# Working through an antibody interface with a Pseudomonas DUF1652 protein

The target is a DUF1652 domain-containing protein from Pseudomonas, or possibly one domain of it: MFLSALELRNIIESSFLPKRCQCTLTPELSMTIKVYSDRETDHLDLIKTGIDAKHLNGCREINELITELREDMQKRADVQPLHPDRKAL

The starting binder is an antibody Fv, numbered sequentially along each chain: VH: QVQLVQSGAEVRKPGASVTVSCKTSGYTFTKHDIVWVRQAPGQGLEWMGVINPRSGETYFAQKFKGRVTLTRDTSTSTVFMELSSLRSDDTAIYYCARERWPIVDVDWAPTLTFWGQGTLVTVSS VL: DIVMTQSPLSLPVTPGEAASISCRSSQSLLLAPGVNLVDWYLQKPGQSPQLLIYLNSERATGVPHRFSGSGSGTEFTLKISRVEAEDVGVYYCMQNYTTPTFGQGTKVEIK

Computed backbone of the complex, before any changes:
């Protein structure tokens, strides 16, 4: 059974509640996920672009994506070393 | 409620040094870097440097390397900016500002979400 | 250093009109598809700067929806769909792709 773009977006966006999540999908099936802070701000906690949604055909693949994103948010909660020259490497 | 409160206005002669303090409250001091930005009278904004308050690590714009020192005192949640070898063109309002909460997959993007009230430093003969 | 060039430098507006401020960078600010490292700040008369827009298009907390950012690569635009009296001040773009630099500022004032 194929998921519609709307169904896929609803599943992903619901997975981050109570945080607001915006999922967008291009006709080429390139997906962008934005997850916002639940601290009553519009502050962005995560932005992931260029996700190939052709691979998101079932519950396992969708769950693996969501788990990875949640783990990434957990790992980065504390630390901000700031070295602008790093981007110039 | 996040606040950054800066020390009062300063007057100095050329060749002297000045220190401006920035006392923070309303958040965990060690979780956000502090940036310094200045604004000469009638001019635009100029990014000076940044301190990581957890590690004490600093980074400066090339123009200010060697003249600016940033330090912090974690027990008082305060950052200090010292500018040495002052010249008349260092007359400006100096701001401290707090960086935003980190965003996953944006390794570094120093967006300045909260600002101090500014400190006028006047350098005149 | 990346140079940020704003235009216009002065922008008189009538309340209720739309306003558009451009910012051009000397090199691309695109980090990843759809991710551009540009902020917009407003400094109201007699105040510290305040964040309006980060990552080119994300509104900061409490910023009205009449403010929007767009563009990619080296060309960026801040739009105010209907200017209000409280929107007067100097608008700055800032790149944070490398050591941050600001544009020269655009003074918005009521004519």
């Amino acid at each position: 059974m194929f998921l519609s773009a709307l169904e896929l977006r609803n599943i992903i966006e619901s997975s981050f509640l109570p945080k607001r999540c915006q999922c967008t999908l291009t006709p080429e099936l390139s997906m962008t996920i934005k997850v916002y802070s639940d601290r009553e701000t519009d502050h962005l906690d995560l932005i992931k672009t260029g996700i190939d949604a052709k691979h998101l055909n079932g519950c396992r693949e969708i769950n693996e994506l969501i788990t990875e994103l949640r783990e990434d948010m957990q790992k980065r909660a504390d630390v901000q070393p700031l070295h602008p020259d790093r981007k110039a490497l | 409620q996040v606040q950054l409160v800066q020390s009062g206005a300063e007057v100095r002669k050329p060749g002297a040094s000045v220190t401006v303090s920035c006392k923070t409250s309303g958040y965990t001091f060690t979780k956000h870097d502090i940036v310094w930005v200045r604004q000469a009278p009638g001019q635009g904004l100029e990014w000076m440097g940044v301190i990581n308050p957890r590690s004490g690590e600093t980074y400066f714009a090339q123009k200010f390397k060697g003249r600016v020192t940033l330090t912090r005192d974690t027990s008082t949640s305060t950052v200090f900016m010292e500018l040495s070898s002052l010249r008349s063109d260092d007359t400006a309002i100096y701001y401290c500002a707090r960086e935003r909460w980190p965003i996953v997959d944006v390794d570094w993007a120093p967006t300045l979400t909260f600002w101090g009230q500014g400190t006028l430093v006047t350098v005149s003969s | 250093d990346i140079v940020m060039t704003q235009s216009p430098l002065s922008l008189p507006v009538t309340p209720g009109e739309a306003a558009s401020i451009s910012c051009r960078s000397s090199q691309s600010l695109l980090l990843a598809p759809g991710v551009n490292l540009v902020d917009w700040y407003l400094q109201k008369p007699g105040q510290s700067p305040q964040l309006l827009i980060y990552l080119n298009s994300e509104r900061a907390t409490g910023v009205p929806h009449r403010f929007s950012g767009s563009g990619s690569g080296t060309e960026f635009t801040l739009k105010i769909s209907r200017v209000e009296a409280e929107d007067v001040g100097v608008y700055y773009c800032m790149q944070n792709y490398t050591t941050p630099t600001f544009g020269q500022g655009t003074k918005v004032e009521i004519k």

The site includes a target strand running from Asp45 to Lys48, a helix bearing Asp72, Met73 and Arg76, and loops around Leu44 and Leu82. Initially, CDR-H3 lies against the strand and helix, CDR-H2 meets the Leu82 loop, and the light chain flanks Leu44.

All structures and binding outcomes here are predictions from a modeled interface, with nothing measured. Each step modifies the best design so far, called the reference.

## Step 1. Heavy-chain Y59V

Problem: What happens when this CDR-H2 tyrosine shrinks to valine?

Solution: The substitution is predicted to be neutral, and the reference stays. Tyr59 rests against target Pro84 and Asp85 and hydrogen-bonds to the latter. Valine keeps only the Pro84 contact, suggesting that the bond contributes little.

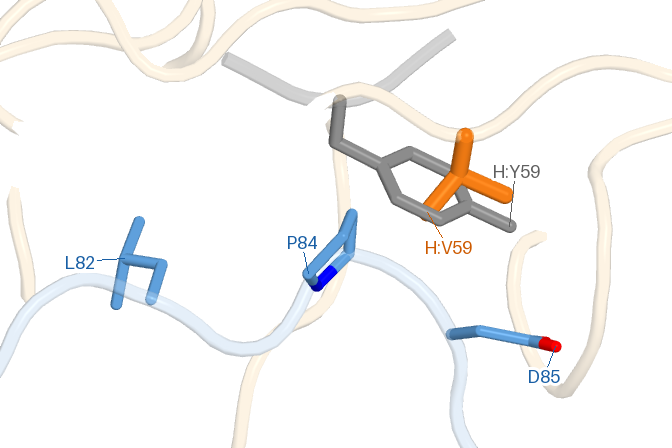
Heavy-chain Y59V near target Leu82, Pro84 and Asp85, with the old side chain gray, the new one orange and target residues blue. Each close-up shows one of several predicted models, with close polar atoms joined by dashes; only those that persist from model to model count as bonds in the text.

## Step 2. Heavy-chain W101T and P102S

Problem: How do small polar residues fare at these CDR-H3 positions?

Solution: Predicted affinity is much lower, so both are dropped. Trp101 lies against target Arg39, while Pro102 grazes Leu44, Asp45 and Arg76. The variant cannot be placed reliably. Lost bulk or loop rigidity could be responsible.

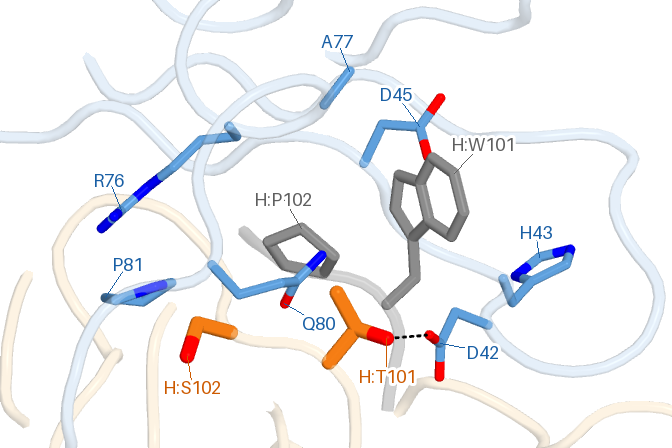
Heavy-chain W101T and P102S, with target residues including His43, Asp45, Arg76 and Gln80.

## Step 3. Heavy-chain R54H and light-chain P33A

Problem: What follows from histidine in CDR-H2 and alanine in CDR-L1?

Solution: The pair is predicted to be deleterious and is set aside. Heavy-chain position 54 loses its faint contact with target Asp78, and the binder shifts. Light-chain Ala33 retains the backbone hydrogen bond to target Thr49. These contacts do not clearly explain the decline.

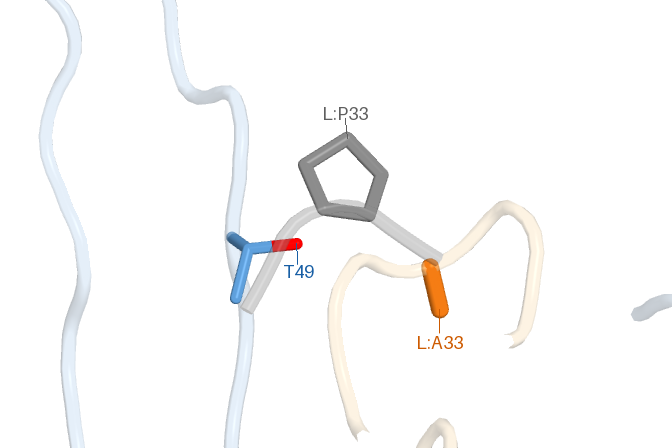
Light-chain P33A beside target Thr49, with the old binder overlaid on the new pose.

## Step 4. Heavy-chain D33N

Problem: Does exchanging an acid for its amide in CDR-H1 matter?

Solution: Predicted affinity is higher, and D33N enters the reference. Asp33 only brushes target Gln80, Pro81 and Leu82, whereas Asn33 hydrogen-bonds to the Gln80 backbone. Unlike a carboxylate, an amide can donate a hydrogen bond to a carbonyl, which may explain the gain. The pose also adjusts, giving heavy-chain Arg54 a salt bridge to target Asp78 and bringing heavy-chain Asn52 and Glu57 against Leu82.

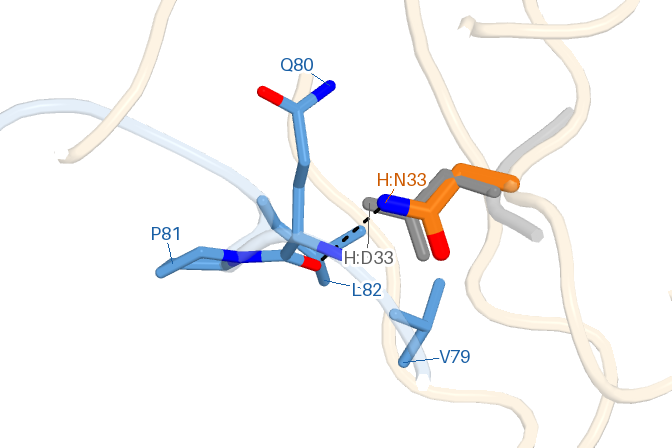
Heavy-chain D33N beside target Val79, Gln80, Pro81 and Leu82.

## Step 5. Light-chain P33T

Problem: How does threonine compare with proline in CDR-L1?

Solution: It is predicted to be deleterious, so proline stays. The backbone bond to target Thr49 survives, but heavy-chain Arg100 loses its bond to target Gln80 as others form elsewhere. Since the alanine variant also declines, proline may help by constraining the loop.

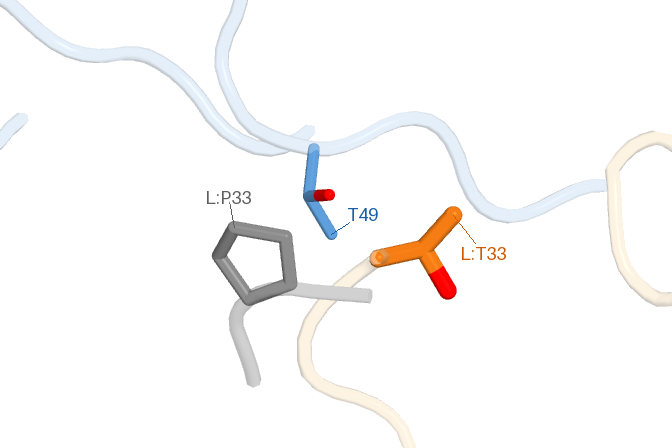
Light-chain P33T next to target Thr49.

## Step 6. Heavy-chain T58P and I103N

Problem: What do proline in CDR-H2 and asparagine in CDR-H3 do together?

Solution: They leave predicted affinity far lower and are discarded. Ile103 lies against target Leu44, Asp45 and Leu46; in a shifted pose, Asn103 meets Leu46 and Arg76. Position 58 loses a marginal Leu82 contact, and bonds to target Gln80 and Asp78 disappear. A polar amide may suit the leucines poorly, though the proline could also be responsible.

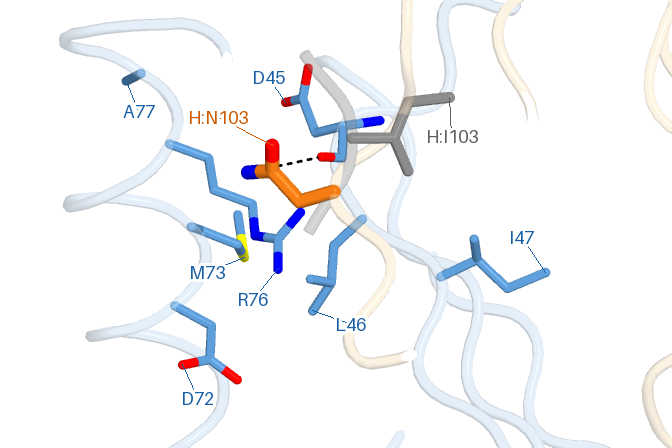
Heavy-chain I103N among target residues including Leu46, Met73 and Arg76.

## Step 7. Heavy-chain R98D and light-chain Y54E

Problem: How does the interface respond to acids in CDR-H3 and the light-chain framework?

Solution: The combination is predicted to be strongly deleterious and is not kept. Light-chain Tyr54 presses against target Leu44 and bonds to its backbone, whereas glutamate hardly reaches it. Heavy-chain Arg98 skims target Glu40, which aspartate no longer contacts. Lost aromatic packing and charge repulsion are both plausible causes.

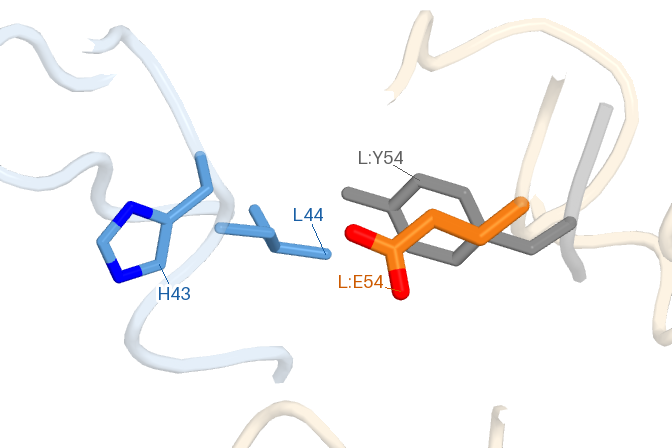
Light-chain Y54E beside target His43 and Leu44.

## Step 8. Heavy-chain G26T and light-chain L55D

Problem: What comes of changing these CDR-H1 and CDR-L2 residues?

Solution: Predicted affinity is much lower, and the reference stands. Heavy-chain Gly26 has no persistent target contact, and light-chain Leu55 only grazes target Leu44. The variant has no dependable pose, so contacts cannot explain the loss; disturbed loop shapes are one possibility.

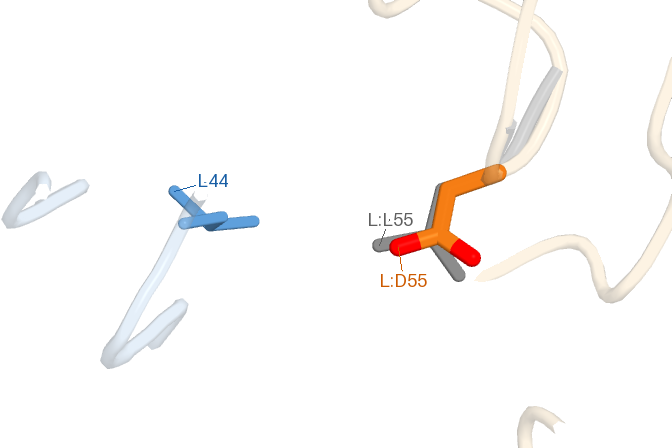
Light-chain L55D near target Leu44, with the variant overlaid on the earlier pose.

## Step 9. Heavy-chain I51L and P110E

Problem: What is the effect of leucine in CDR-H2 with glutamate in CDR-H3?

Solution: The pair is predicted to be neutral and is not carried forward. Either residue at position 51 just brushes target Leu82. Pro110 skims target Gln80, and Glu110 skims Gln80 and His83. Both positions remain peripheral, consistent with the result.

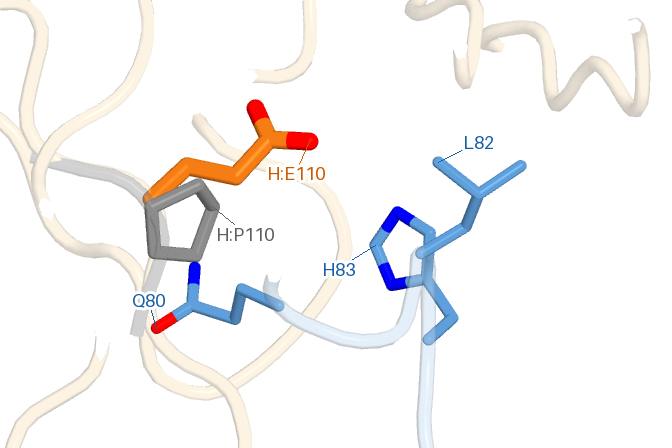
Heavy-chain P110E near target Gln80, Leu82 and His83.

## Step 10. Heavy-chain P110Y

Problem: What if tyrosine occupies that same CDR-H3 position?

Solution: Predicted affinity is far lower, so Pro110 remains. Tyrosine gains packing against target His83, Pro84 and Arg86, but the binder shifts, and heavy-chain Asn33 and Arg100 lose their bonds to Gln80. Because glutamate appears tolerated, the ring's bulk is a likelier cause than the loss of proline.

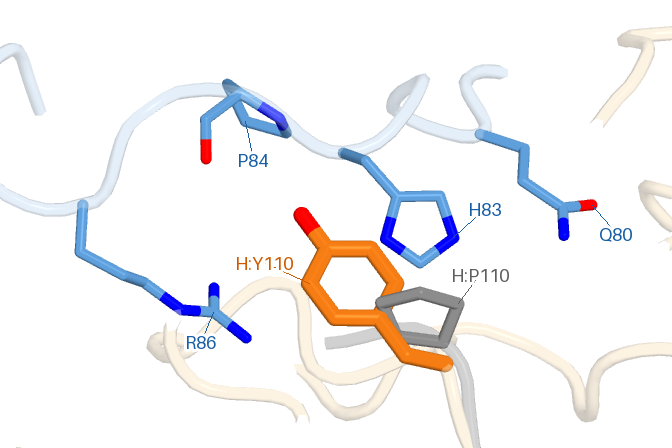
Heavy-chain P110Y with target Gln80, His83, Pro84 and Arg86.

## Step 11. Heavy-chain N33S and E57R

Problem: How does a shorter CDR-H1 side chain combine with a CDR-H2 charge reversal?

Solution: Together they are predicted to be strongly deleterious, and neither is retained. Asn33's bond to the target Gln80 backbone and Glu57's packing against Leu82 both vanish. The binder adopts a different pose, with both new residues near target Leu89. Either substitution could drive the move.

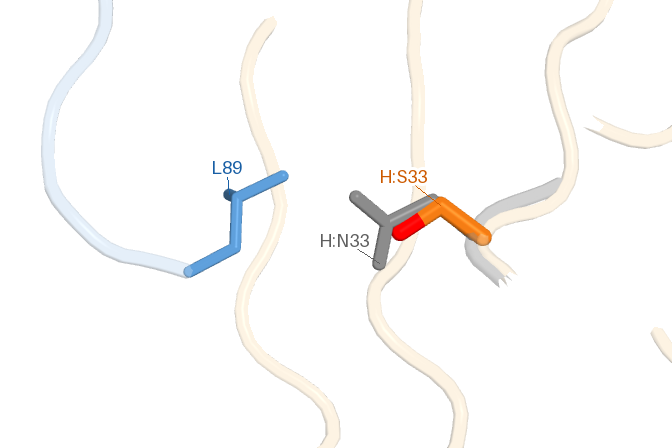
Heavy-chain N33S and target Leu89, with the old binder overlaid on the new pose.

## Step 12. Heavy-chain P102T and T113D

Problem: What happens when CDR-H3 takes on this threonine and aspartate?

Solution: Predicted affinity is much higher, and both join D33N in the reference. Pro102 lies against target Arg76 and Asp78 through Gln80. Thr102 instead hydrogen-bonds to target His43 and the Leu44 backbone while nestling against Leu44 and Leu46. Its hydroxyl and methyl groups seem suited to this mixed surface.

As the pose shifts, heavy-chain Asn33 trades the backbone of target Gln80 for its side chain, and heavy-chain Arg54 loses its salt bridge. Position 113 makes no stable target contact before or after, but the two substitutions are not tested separately, so neither can take sole credit.

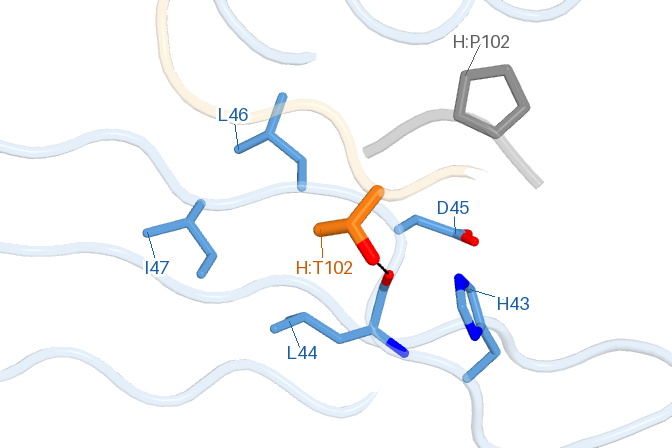
Heavy-chain P102T along target His43 to Ile47, with the old binder overlaid on the new pose.

## Step 13. Heavy-chain I103L

Problem: Does side-chain branching matter at this CDR-H3 position?

Solution: Predicted affinity is essentially unchanged, so Ile103 stays. Both residues form backbone-to-backbone bonds with target Asp45 and Ile47 and rest against Leu46 and Arg76. Leucine exchanges a Met73 contact for Asp72, apparently filling the same hydrophobic role.

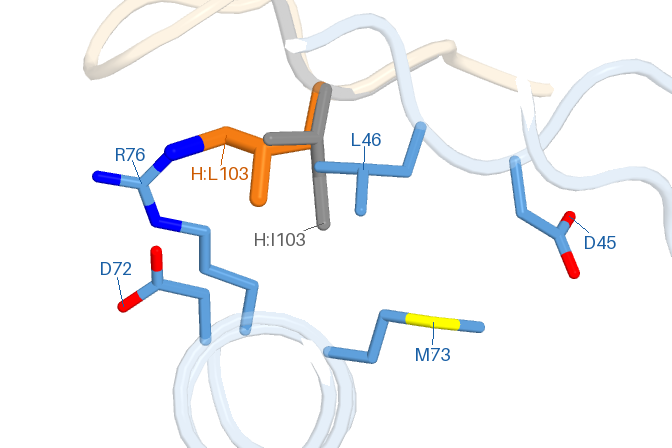
Heavy-chain I103L with target Asp45, Leu46, Asp72, Met73 and Arg76.

## Step 14. Heavy-chain D105L and light-chain Y54R

Problem: What results from removing a CDR-H3 charge and adding one in the framework?

Solution: The pair is predicted to be strongly deleterious and is dropped. Heavy-chain Asp105 hydrogen-bonds to target Thr49 and pairs with the Ile47 backbone; leucine loses these bonds and leans on Lys48. Light-chain Arg54 still meets target His43 and Leu44, but bonds to the backbone of Asp42 instead of Leu44. Heavy-chain Thr102 also loses its His43 bond. The disrupted network probably matters, though each substitution's share is unknown.

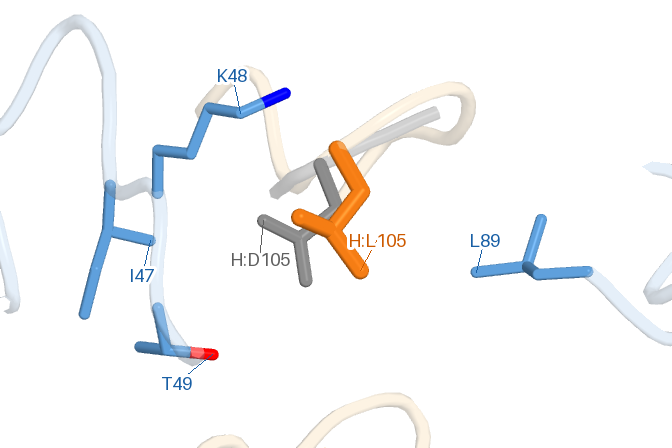
Heavy-chain D105L near target Ile47, Lys48, Thr49 and Leu89.

## Step 15. Heavy-chain P53N

Problem: How does asparagine fare in place of this CDR-H2 proline?

Solution: The change is predicted to be neutral, leaving the reference as it is. Pro53's glancing contact with target Gln80 disappears, as does heavy-chain Asn33's bond to that residue. That bond seems dispensable in this pose.

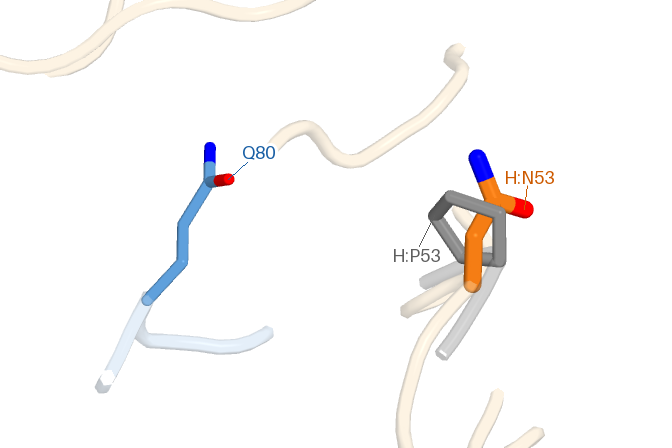
Heavy-chain P53N and target Gln80.

## Step 16. Light-chain T61S

Problem: What does removing a methyl group in CDR-L2 do?

Solution: Predicted affinity stays about level, and Thr61 is retained. Serine keeps the packing against target Thr41 but loses the bond to the Asp42 backbone, which apparently adds little.

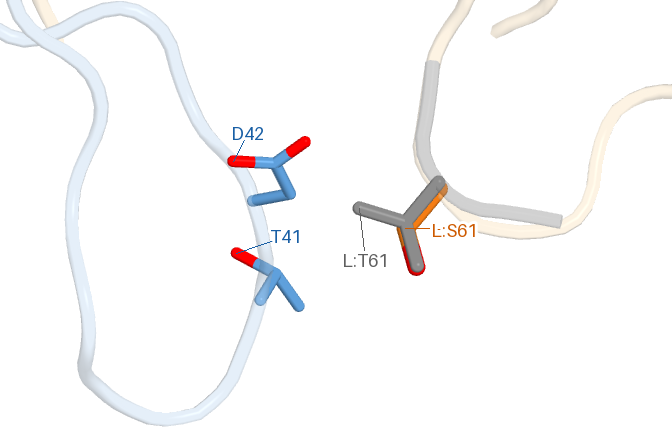
Light-chain T61S beside target Thr41 and Asp42.

## What this target wants from a binder

The best design, predicted to bind far more strongly than the start, carries heavy-chain D33N, P102T and T113D: VH: QVQLVQSGAEVRKPGASVTVSCKTSGYTFTKHNIVWVRQAPGQGLEWMGVINPRSGETYFAQKFKGRVTLTRDTSTSTVFMELSSLRSDDTAIYYCARERWTIVDVDWAPTLDFWGQGTLVTVSS VL: DIVMTQSPLSLPVTPGEAASISCRSSQSLLLAPGVNLVDWYLQKPGQSPQLLIYLNSERATGVPHRFSGSGSGTEFTLKISRVEAEDVGVYYCMQNYTTPTFGQGTKVEIK

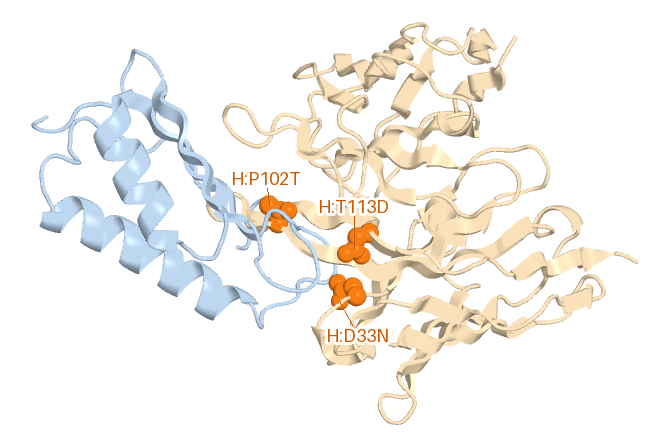
The final complex, with the target pale blue, the binder pale orange and side chains that differ from the start as orange spheres.

The predictions favor a CDR-H3 that pairs with the target strand at Asp45 and Ile47. Its preferred heavy-chain residues are a small hydroxyl-bearing Thr102 (tested only with Asp113), hydrophobic isoleucine or leucine at 103, and a hydrogen-bonding Asp105 facing target Thr49. In the final model, heavy-chain Arg98 and Arg100 also form salt bridges with target Glu40, as heavy-chain Asp107 does with target Arg86.

Around this core, the models favor an amide at heavy-chain 33 near target Gln80, proline at light-chain 33 and, judging from paired substitutions, tyrosine at light-chain 54 against target Leu44. They argue against tyrosine at heavy-chain 110 and, less directly, against shrinking heavy-chain Trp101, making 103 polar, making 105 hydrophobic or placing acids at light-chain 54 and 55. New contacts appear to be no guarantee of higher predicted affinity when they displace existing ones.